# Nanobody variants against a Chloroflexia ester cyclase

The target is an ester cyclase from a Chloroflexia bacterium.

Target sequence: MSTDVNNALVRRWYDEFINGHDVDVLDALLAPDFVSHFLSGETGRSRDELKQIDGAMYAAFPDLRVAVEDMVVEGDRVAVRYSSQGTHGGNALGVPATGKAIAGTSMDIFRIADGKIAERWAELDFTGLLRQIGALPG

Starting nanobody, numbered sequentially along the chain: EVQLVESGGGLVQAGGSLRLSCVASGITFTDGLMAWYRQPPGNERDWVATIYGGESGEADSVKGRFTVSRDNAKNTLYLQMNSLEPEDTATYYCWDFDYMIWGQGTLVTVSS

The two are predicted to dock like this:
């Protein structure tokens, strides 16, 4: 699998799925047995579960946008550092809209198989997000 | 099957206190995100308090009066409600983010 192909696939994740606020793009990007890992509990999330989670985030942050800051492609792995920004304009993580601006940085690692994204590991600054919308002190 | 069950609601005089409990079955609590909400009669569901790890936050309307806590050994989330006011009358719900599930609620009525 070429470095250019893996790069292009992962850029569609950010450009079309995340920045396009279009969960149905995942049907084109993801392997049938796709799993995403994030949050405590370590139970992987399926394609359909991810659509629900990210759909709720787009409702909470209708202007959410991300920028890829770094991308490293090696073999079947793609590592990404990205920044995000938006406005808390709907219910987010159980908290009603506050109108507050949010910004953060995050990291993903993707595993590519047969021209599809097969697995994702995410590190999100969840505590930072909760603090910015007033759900935690600080 | 994962379930959250709230209890501890009831009728209380203004200025009184109640402690609500939310007991989980089908999971073991961790340091994950949980929250309390309330739905006043005829109104939408409002956020009350959040707990994540060892940190917690409360809505401005209840800050200083309500405290959220969790006992992972008992699989129980608590809401201690002090200095209750008639405006606190609502059905109170617990919520778990990891499982995206609500409890069925417990009614609190604060009489003046």
């Amino acid at each position: 699998m070429s470095t250019d192909v893996n790069n292009a696939l992962v850029r569609r994740w950010y450009d079309e799925f995340i920045n396009g606020h279009d969960v149905d793009v995942l049907d084109a990007l993801l392997a049938p047995d796709f799993v995403s890992h994030f949050l405590s509990g370590e139970t992987g999330r399926s394609r359909d579960e991810l659509k629900q989670i990210d759909g709720a985030m787009y409702a909470a942050f209708p202007d959410l946008r991300v920028a890829v800051e770094d991308m490293v492609v090696e073999g079947d792995r793609v590592a990404v550092r990205y920044s995000s920004q938006g406005t808390h304009g709907g219910n987010a993580l159980g908290v009603p809209a506050t109108g507050k601006a949010i910004a953060g940085t995050s990291m993903d690692i993707f595993r590519i198989a047969d021209g599809k994204i097969a697995e994702r590991w995410a590190e999100l600054d969840f505590t930072g997000l909760l603090r910015q919308i007033g759900a935690l002190p600080g | 099957e994962v379930q959250l069950v709230e209890s501890g609601g009831g009728l209380v005089q203004a200025g009184g206190s109640l402690r609500l409990s939310c007991v989980a079955s089908g999971i073991t609590f961790t340091d994950g995100l949980m929250a309390w909400y309330r739905q006043p009669p005829g109104n939408e569901r409002d956020w009350v308090a959040t707990i994540y790890g060892g940190e917690s936050g409360e809505a401005d309307s209840v800050k200083g009066r309500f405290t959220v806590s969790r006992d992972n050994a008992k699989n129980t989330l608590y809401l201690q409600m002090n200095s209750l006011e008639p405006e606190d009358t609502a059905t109170y719900y617990c919520w778990d983010f990891d499982y995206m599930i609500w409890g069925q609620g417990t009614l609190v009525t604060v009489s003046s």

All structures and binding outcomes here are computed predictions, and none has been measured.

## CDR2 and the target's C-terminal region

Variant 1 combines Ser56Ala and Gly57Asp in the binder's CDR2. The predicted effect is strongly negative. Both original residues lightly brush target Ala135, Leu136 and Pro137, and the variant has no reliable placement. A charge beside this nonpolar loop may be costly, but the two replacements cannot be judged separately.

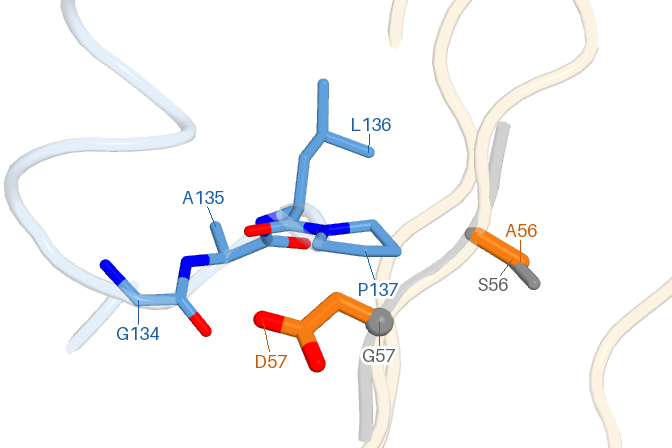
Ser56Ala and Gly57Asp on the earlier pose near target Ala135, Leu136 and Pro137, with old side chains gray, new ones orange and target residues blue. These views use one predicted model apiece and draw its polar contacts as dashes; the discussion ignores those that don't recur across predictions.

Variant 2, Tyr52Lys, is far less likely to bind than the start, by the model. The binder's tyrosine lies against target Phe126, Thr127, Leu130 and Leu136, whereas lysine yields no dependable pose. This largely hydrophobic patch probably suits a broad ring better than a flexible, charged chain.

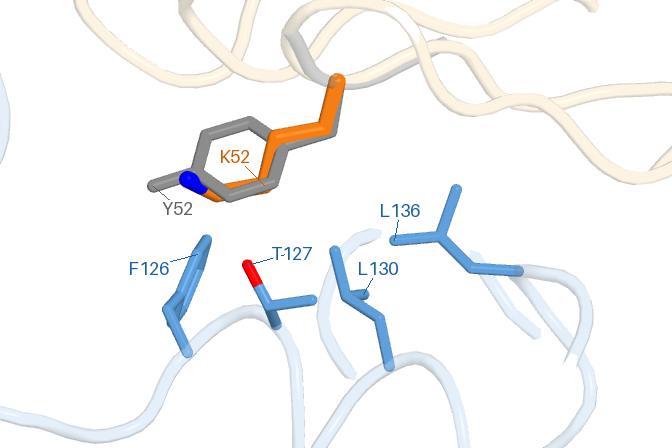
Tyr52Lys on the earlier pose, with target Phe126, Thr127, Leu130 and Leu136.

Variant 3 makes Ser56Ile and Gly57Asn, which are predicted to destabilize the complex severely. The original light contact with target Ala135 through Pro137 gives way to an uncertain pose. Neither new residue is charged, so added bulk or the loss of glycine's backbone freedom may matter.

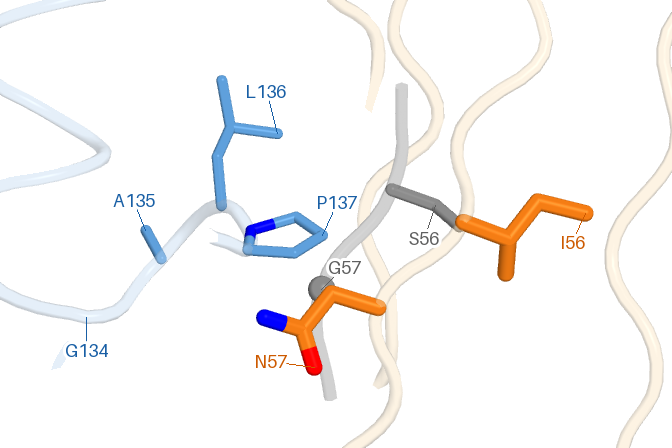
Ser56Ile and Gly57Asn beside target Gly134 through Pro137.

For variant 4, Glu55Ser, the predicted effect is about neutral, and the start remains the running best. Serine keeps the glutamate's packing against target Leu136 but loses its salt bridge to target Arg131. That charge pair apparently contributes little.

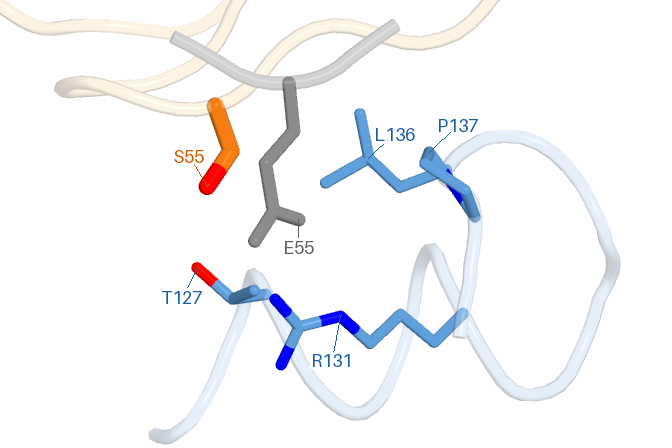
Glu55Ser with target Arg131 and Leu136.

Variant 5 pairs Thr50Met with Gly57Ile, and its predicted effect is negative. Binder Thr50 originally rests on target Ala135, with binder Gly57 skimming the same loop. The variant cannot be placed with confidence, perhaps because the larger side chains crowd that loop.

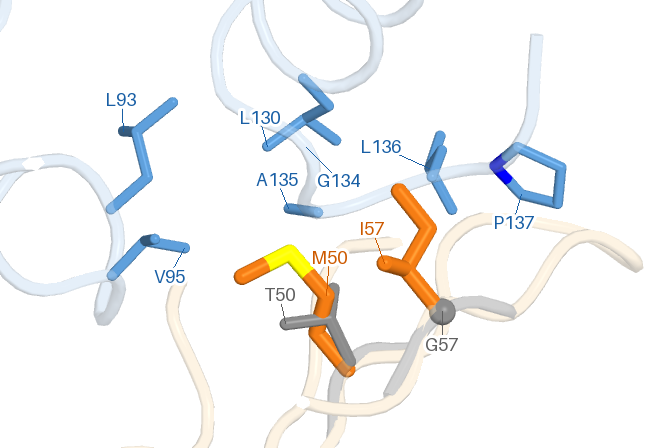
Thr50Met and Gly57Ile on the earlier pose, with target Val95, Leu130, Ala135 and Leu136.

## CDR3 and the neighboring aromatic patch

Variant 6 introduces Asp98Arg in CDR3 and is predicted to stabilize the complex, becoming the running best. Aspartate offers a backbone hydrogen bond to target Arg45. Arginine instead forms salt bridges with target Glu42 and Glu49 and hydrogen bonds to the backbone of target Thr43 and Gly44. These interactions of its long, positive side chain seem to outweigh the nearby like charge of Arg45. Binder Phe97 also shifts from target Leu39 to Ile53, and binder Met100 gains contact with target Gln52.

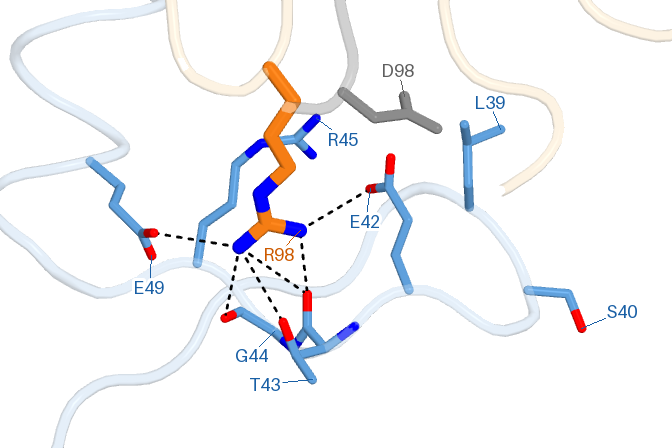
Asp98Arg with target Glu42, Thr43, Gly44, Arg45 and Glu49.

With Phe97Leu, variant 7 is less likely to bind than the running best, by the model. Phenylalanine spans target Ile53, Leu93 and Phe126, of which leucine retains only Phe126. Hydrophobic character without the ring's reach appears insufficient.

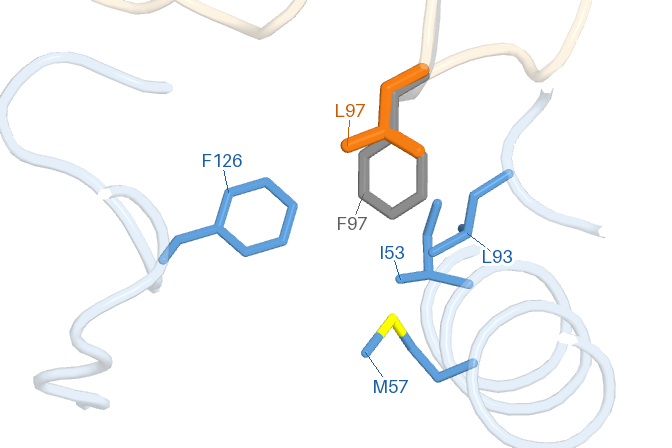
Phe97Leu among target Ile53, Met57, Leu93 and Phe126.

Variant 8 combines Tyr52Trp and Phe97Val, with a strongly negative predicted effect. In the running best, binder Tyr52 contacts target Leu39, Phe126, Thr127 and Leu130, and binder Phe97 shares Phe126 with it. No trustworthy pose emerges after the replacements. Tryptophan may be too large or valine too short, but neither is tested alone.

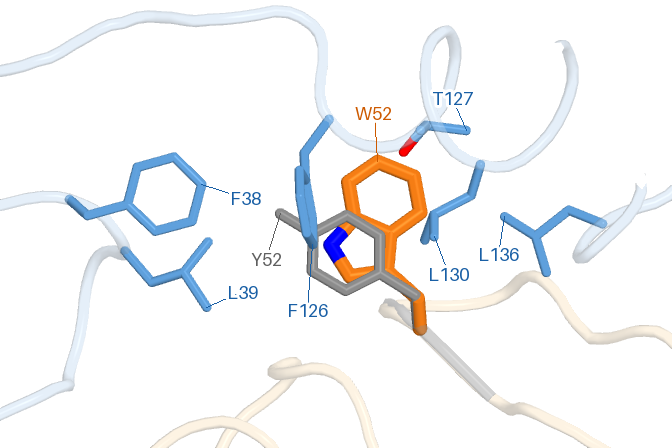
Tyr52Trp on the earlier pose, with target Leu39, Phe126, Thr127 and Leu130.

Variant 9 carries Asp31Asn in CDR1 and Met100Gln in CDR3. It is more likely to bind, by the model, and both replacements join Arg98 in the running best. Binder residue 31 only grazes target Leu39 in either form. Glutamine keeps methionine's contact with target Gln52 and gives up target Ala56, while binder Trp47 gains packing against target Val95. A polar amide beside Gln52 may help, as may removing a negative charge, but the contacts do not settle the cause.

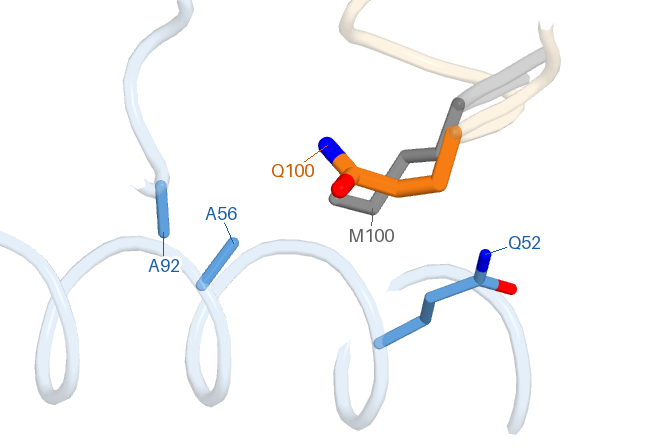
Met100Gln with target Gln52, Ala56 and Ala92.

## CDR2 beside target Phe126 and Ala135

Variant 10, Tyr52Phe, leaves predicted binding essentially unchanged and is not carried forward. Phenylalanine preserves the contacts with target Phe126, Thr127 and Leu130 and adds target Phe38 and Leu39. The ring therefore seems to matter more than the hydroxyl, and the extra contacts bring no evident benefit.

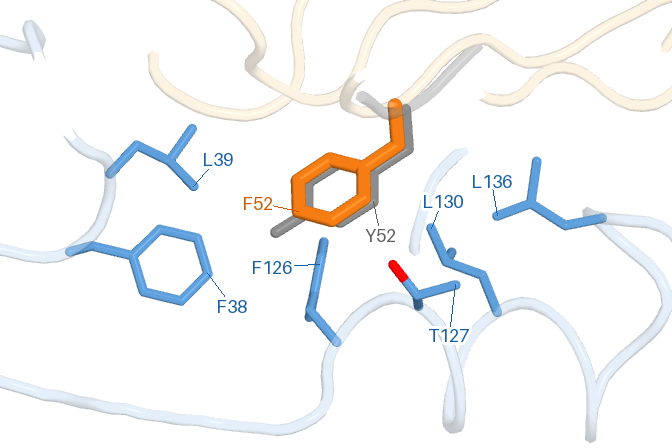
Tyr52Phe with target Phe38, Leu39, Phe126, Thr127 and Leu130.

In variant 11, Thr50Ser is predicted to destabilize the complex. Threonine sits against target Ala135, while serine makes only glancing contact with target Ala135 and Leu136. The missing methyl group likely fills a small space against this loop.

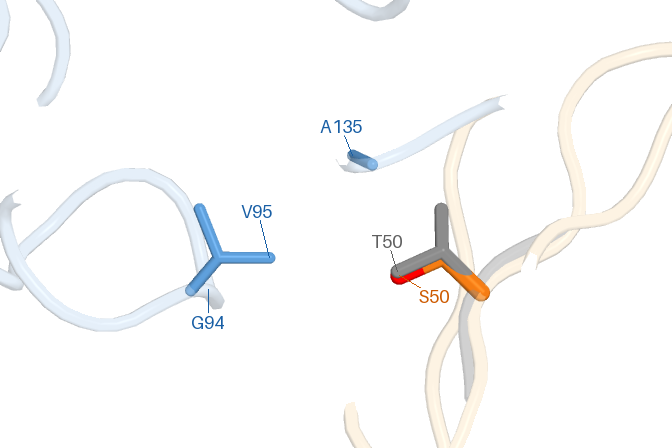
Thr50Ser near target Gly94, Val95 and Ala135.

## The CDRs around target Leu39 and Leu130

Variant 12 brings together Phe29Leu and Arg98Glu, and the predicted effect is negative. Binder residue 29 has no persistent target contact before or after. Glutamate gives up arginine's salt bridges to target Glu42 and Glu49, pairing instead with target Arg45, hydrogen bonding to target Ser40 and touching target Leu39. Binder Thr30 loses its contact with Glu42, while binder Phe97 and Tyr99 pick up Leu39 and Arg45, respectively. The new network appears to be a poorer trade, although an indirect effect of Phe29Leu remains possible.

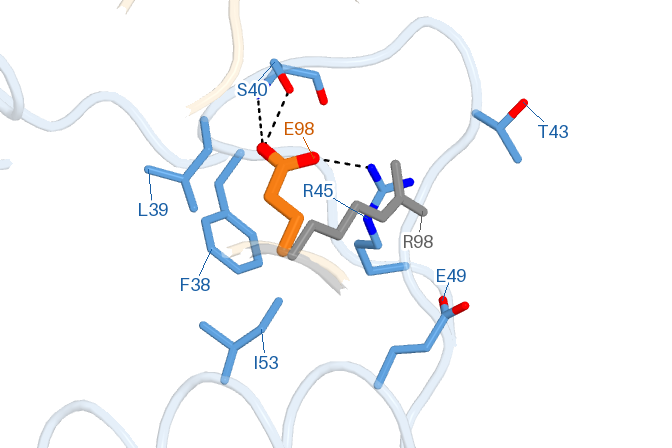
Arg98Glu with target Leu39, Ser40, Arg45 and Glu49.

Variant 13, Leu33Val with Gln100His, is much less likely to bind, by the model. The CDR1 leucine presses against target Phe126 and Leu130, whereas the shorter valine scarcely reaches target Leu93 and Leu130. Binder residue 100 moves from target Gln52 to Ile53. Binder Thr30, Thr50 and Phe97 also lose their respective contacts with target Glu42, Ala135 and Ile53. This suggests a wider loosening that cannot be assigned to either replacement alone.

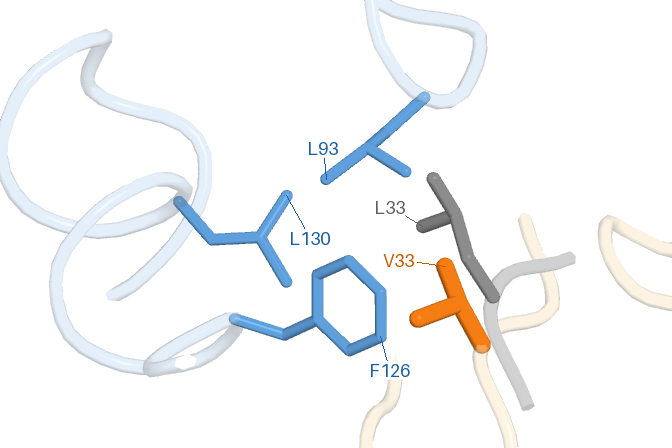
Leu33Val with target Leu93, Phe126 and Leu130.

Gly57Glu and Arg98Glu make up variant 14, which is predicted to destabilize the complex. Binder Glu57 packs more closely than glycine against target Ala135, Leu136 and Pro137. Binder Glu98 again contacts target Leu39 and Arg45 at the expense of arginine's network. Because variant 12 shares that loss, it is a plausible cause of both outcomes.

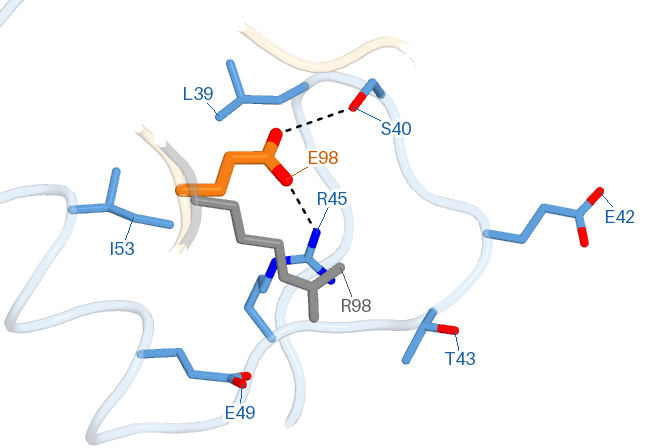
Arg98Glu with target Leu39, Glu42, Arg45 and Glu49.

Variant 15 makes Gly53Leu and Glu58Tyr in CDR2. The predicted effect is positive, and it becomes the running best. Leucine reaches target Leu39, where glycine has no lasting contact, while binder residue 58 has no stable partner in either form. The new hydrophobic contact is a reasonable explanation, but a contribution from Glu58Tyr cannot be excluded.

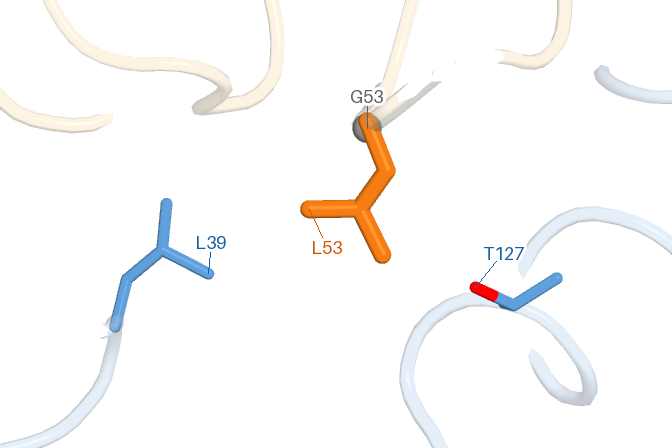
Gly53Leu with target Leu39 and Thr127.

Variant 16 combines Ala35Ser and Tyr52Met and is less likely to bind, by the model. Serine brushes target Gly94, where alanine has no steady contact. Methionine keeps target Phe126, Thr127 and Leu130, adds Phe38 and Leu39, and loses Leu136. Binder Leu53 gains target Thr127, but binder Thr50 loses target Ala135. A flexible chain may be a poor substitute for the flat ring, though the serine could also be responsible.

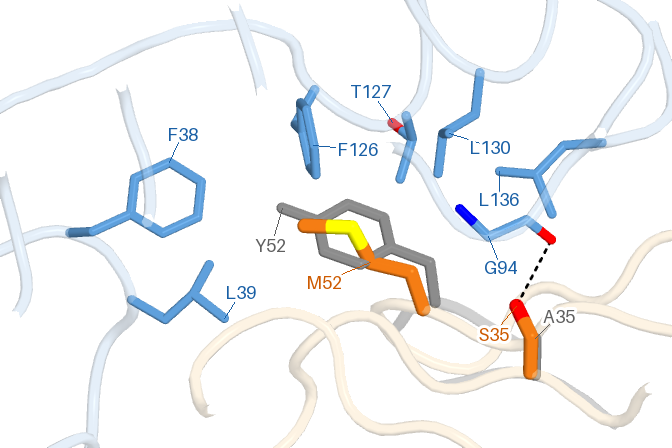
Tyr52Met and Ala35Ser with target Leu39, Gly94, Phe126 and Leu130.

## The whole interface

The overall best is variant 15, which carries Asp31Asn, Gly53Leu, Glu58Tyr, Asp98Arg and Met100Gln. By the model, it is far more likely to bind than the start, and its interface is predicted with confidence.

Final sequence: EVQLVESGGGLVQAGGSLRLSCVASGITFTNGLMAWYRQPPGNERDWVATIYLGESGYADSVKGRFTVSRDNAKNTLYLQMNSLEPEDTATYYCWDFRYQIWGQGTLVTVSS

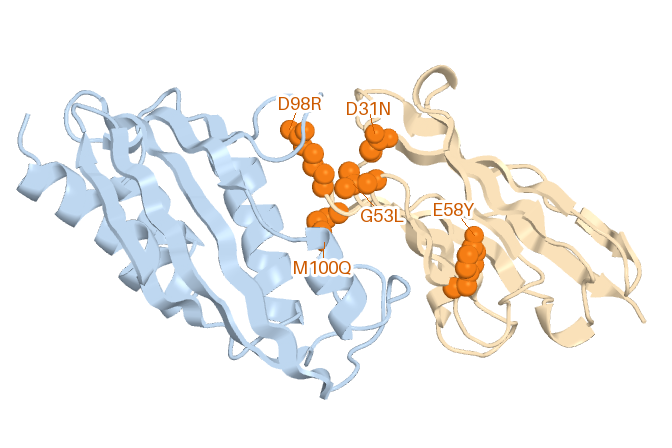
The final complex, with the target pale blue, the binder pale orange and side chains that differ from the start as orange spheres.

The predictions favor a hydrophobic center around target Phe126, built from binder Leu33, Phe97 and a tyrosine or phenylalanine at position 52. Binder Thr50 suits the space beside target Ala135. Binder Tyr37, Trp47 and Trp95 hold the target's Leu93 to Val95 loop through packing and tyrosine's hydrogen bonds to the backbone, although no variant tests them.

At binder position 98, the predictions favor arginine reaching target Glu42, Glu49 and the nearby backbone. They also favor binder Asn31 with Gln100, and Leu53 with Tyr58, each supported only as a pair. The salt bridge from binder Glu55 appears dispensable.

On the binder, the predictions disfavor lysine at 52, serine at 50 and a smaller side chain at 97. Paired replacements also argue, less directly, against glutamate at 98, shortening Leu33, putting tryptophan or methionine at 52, and replacing Ser56 or Gly57 beside the target's C-terminal loop.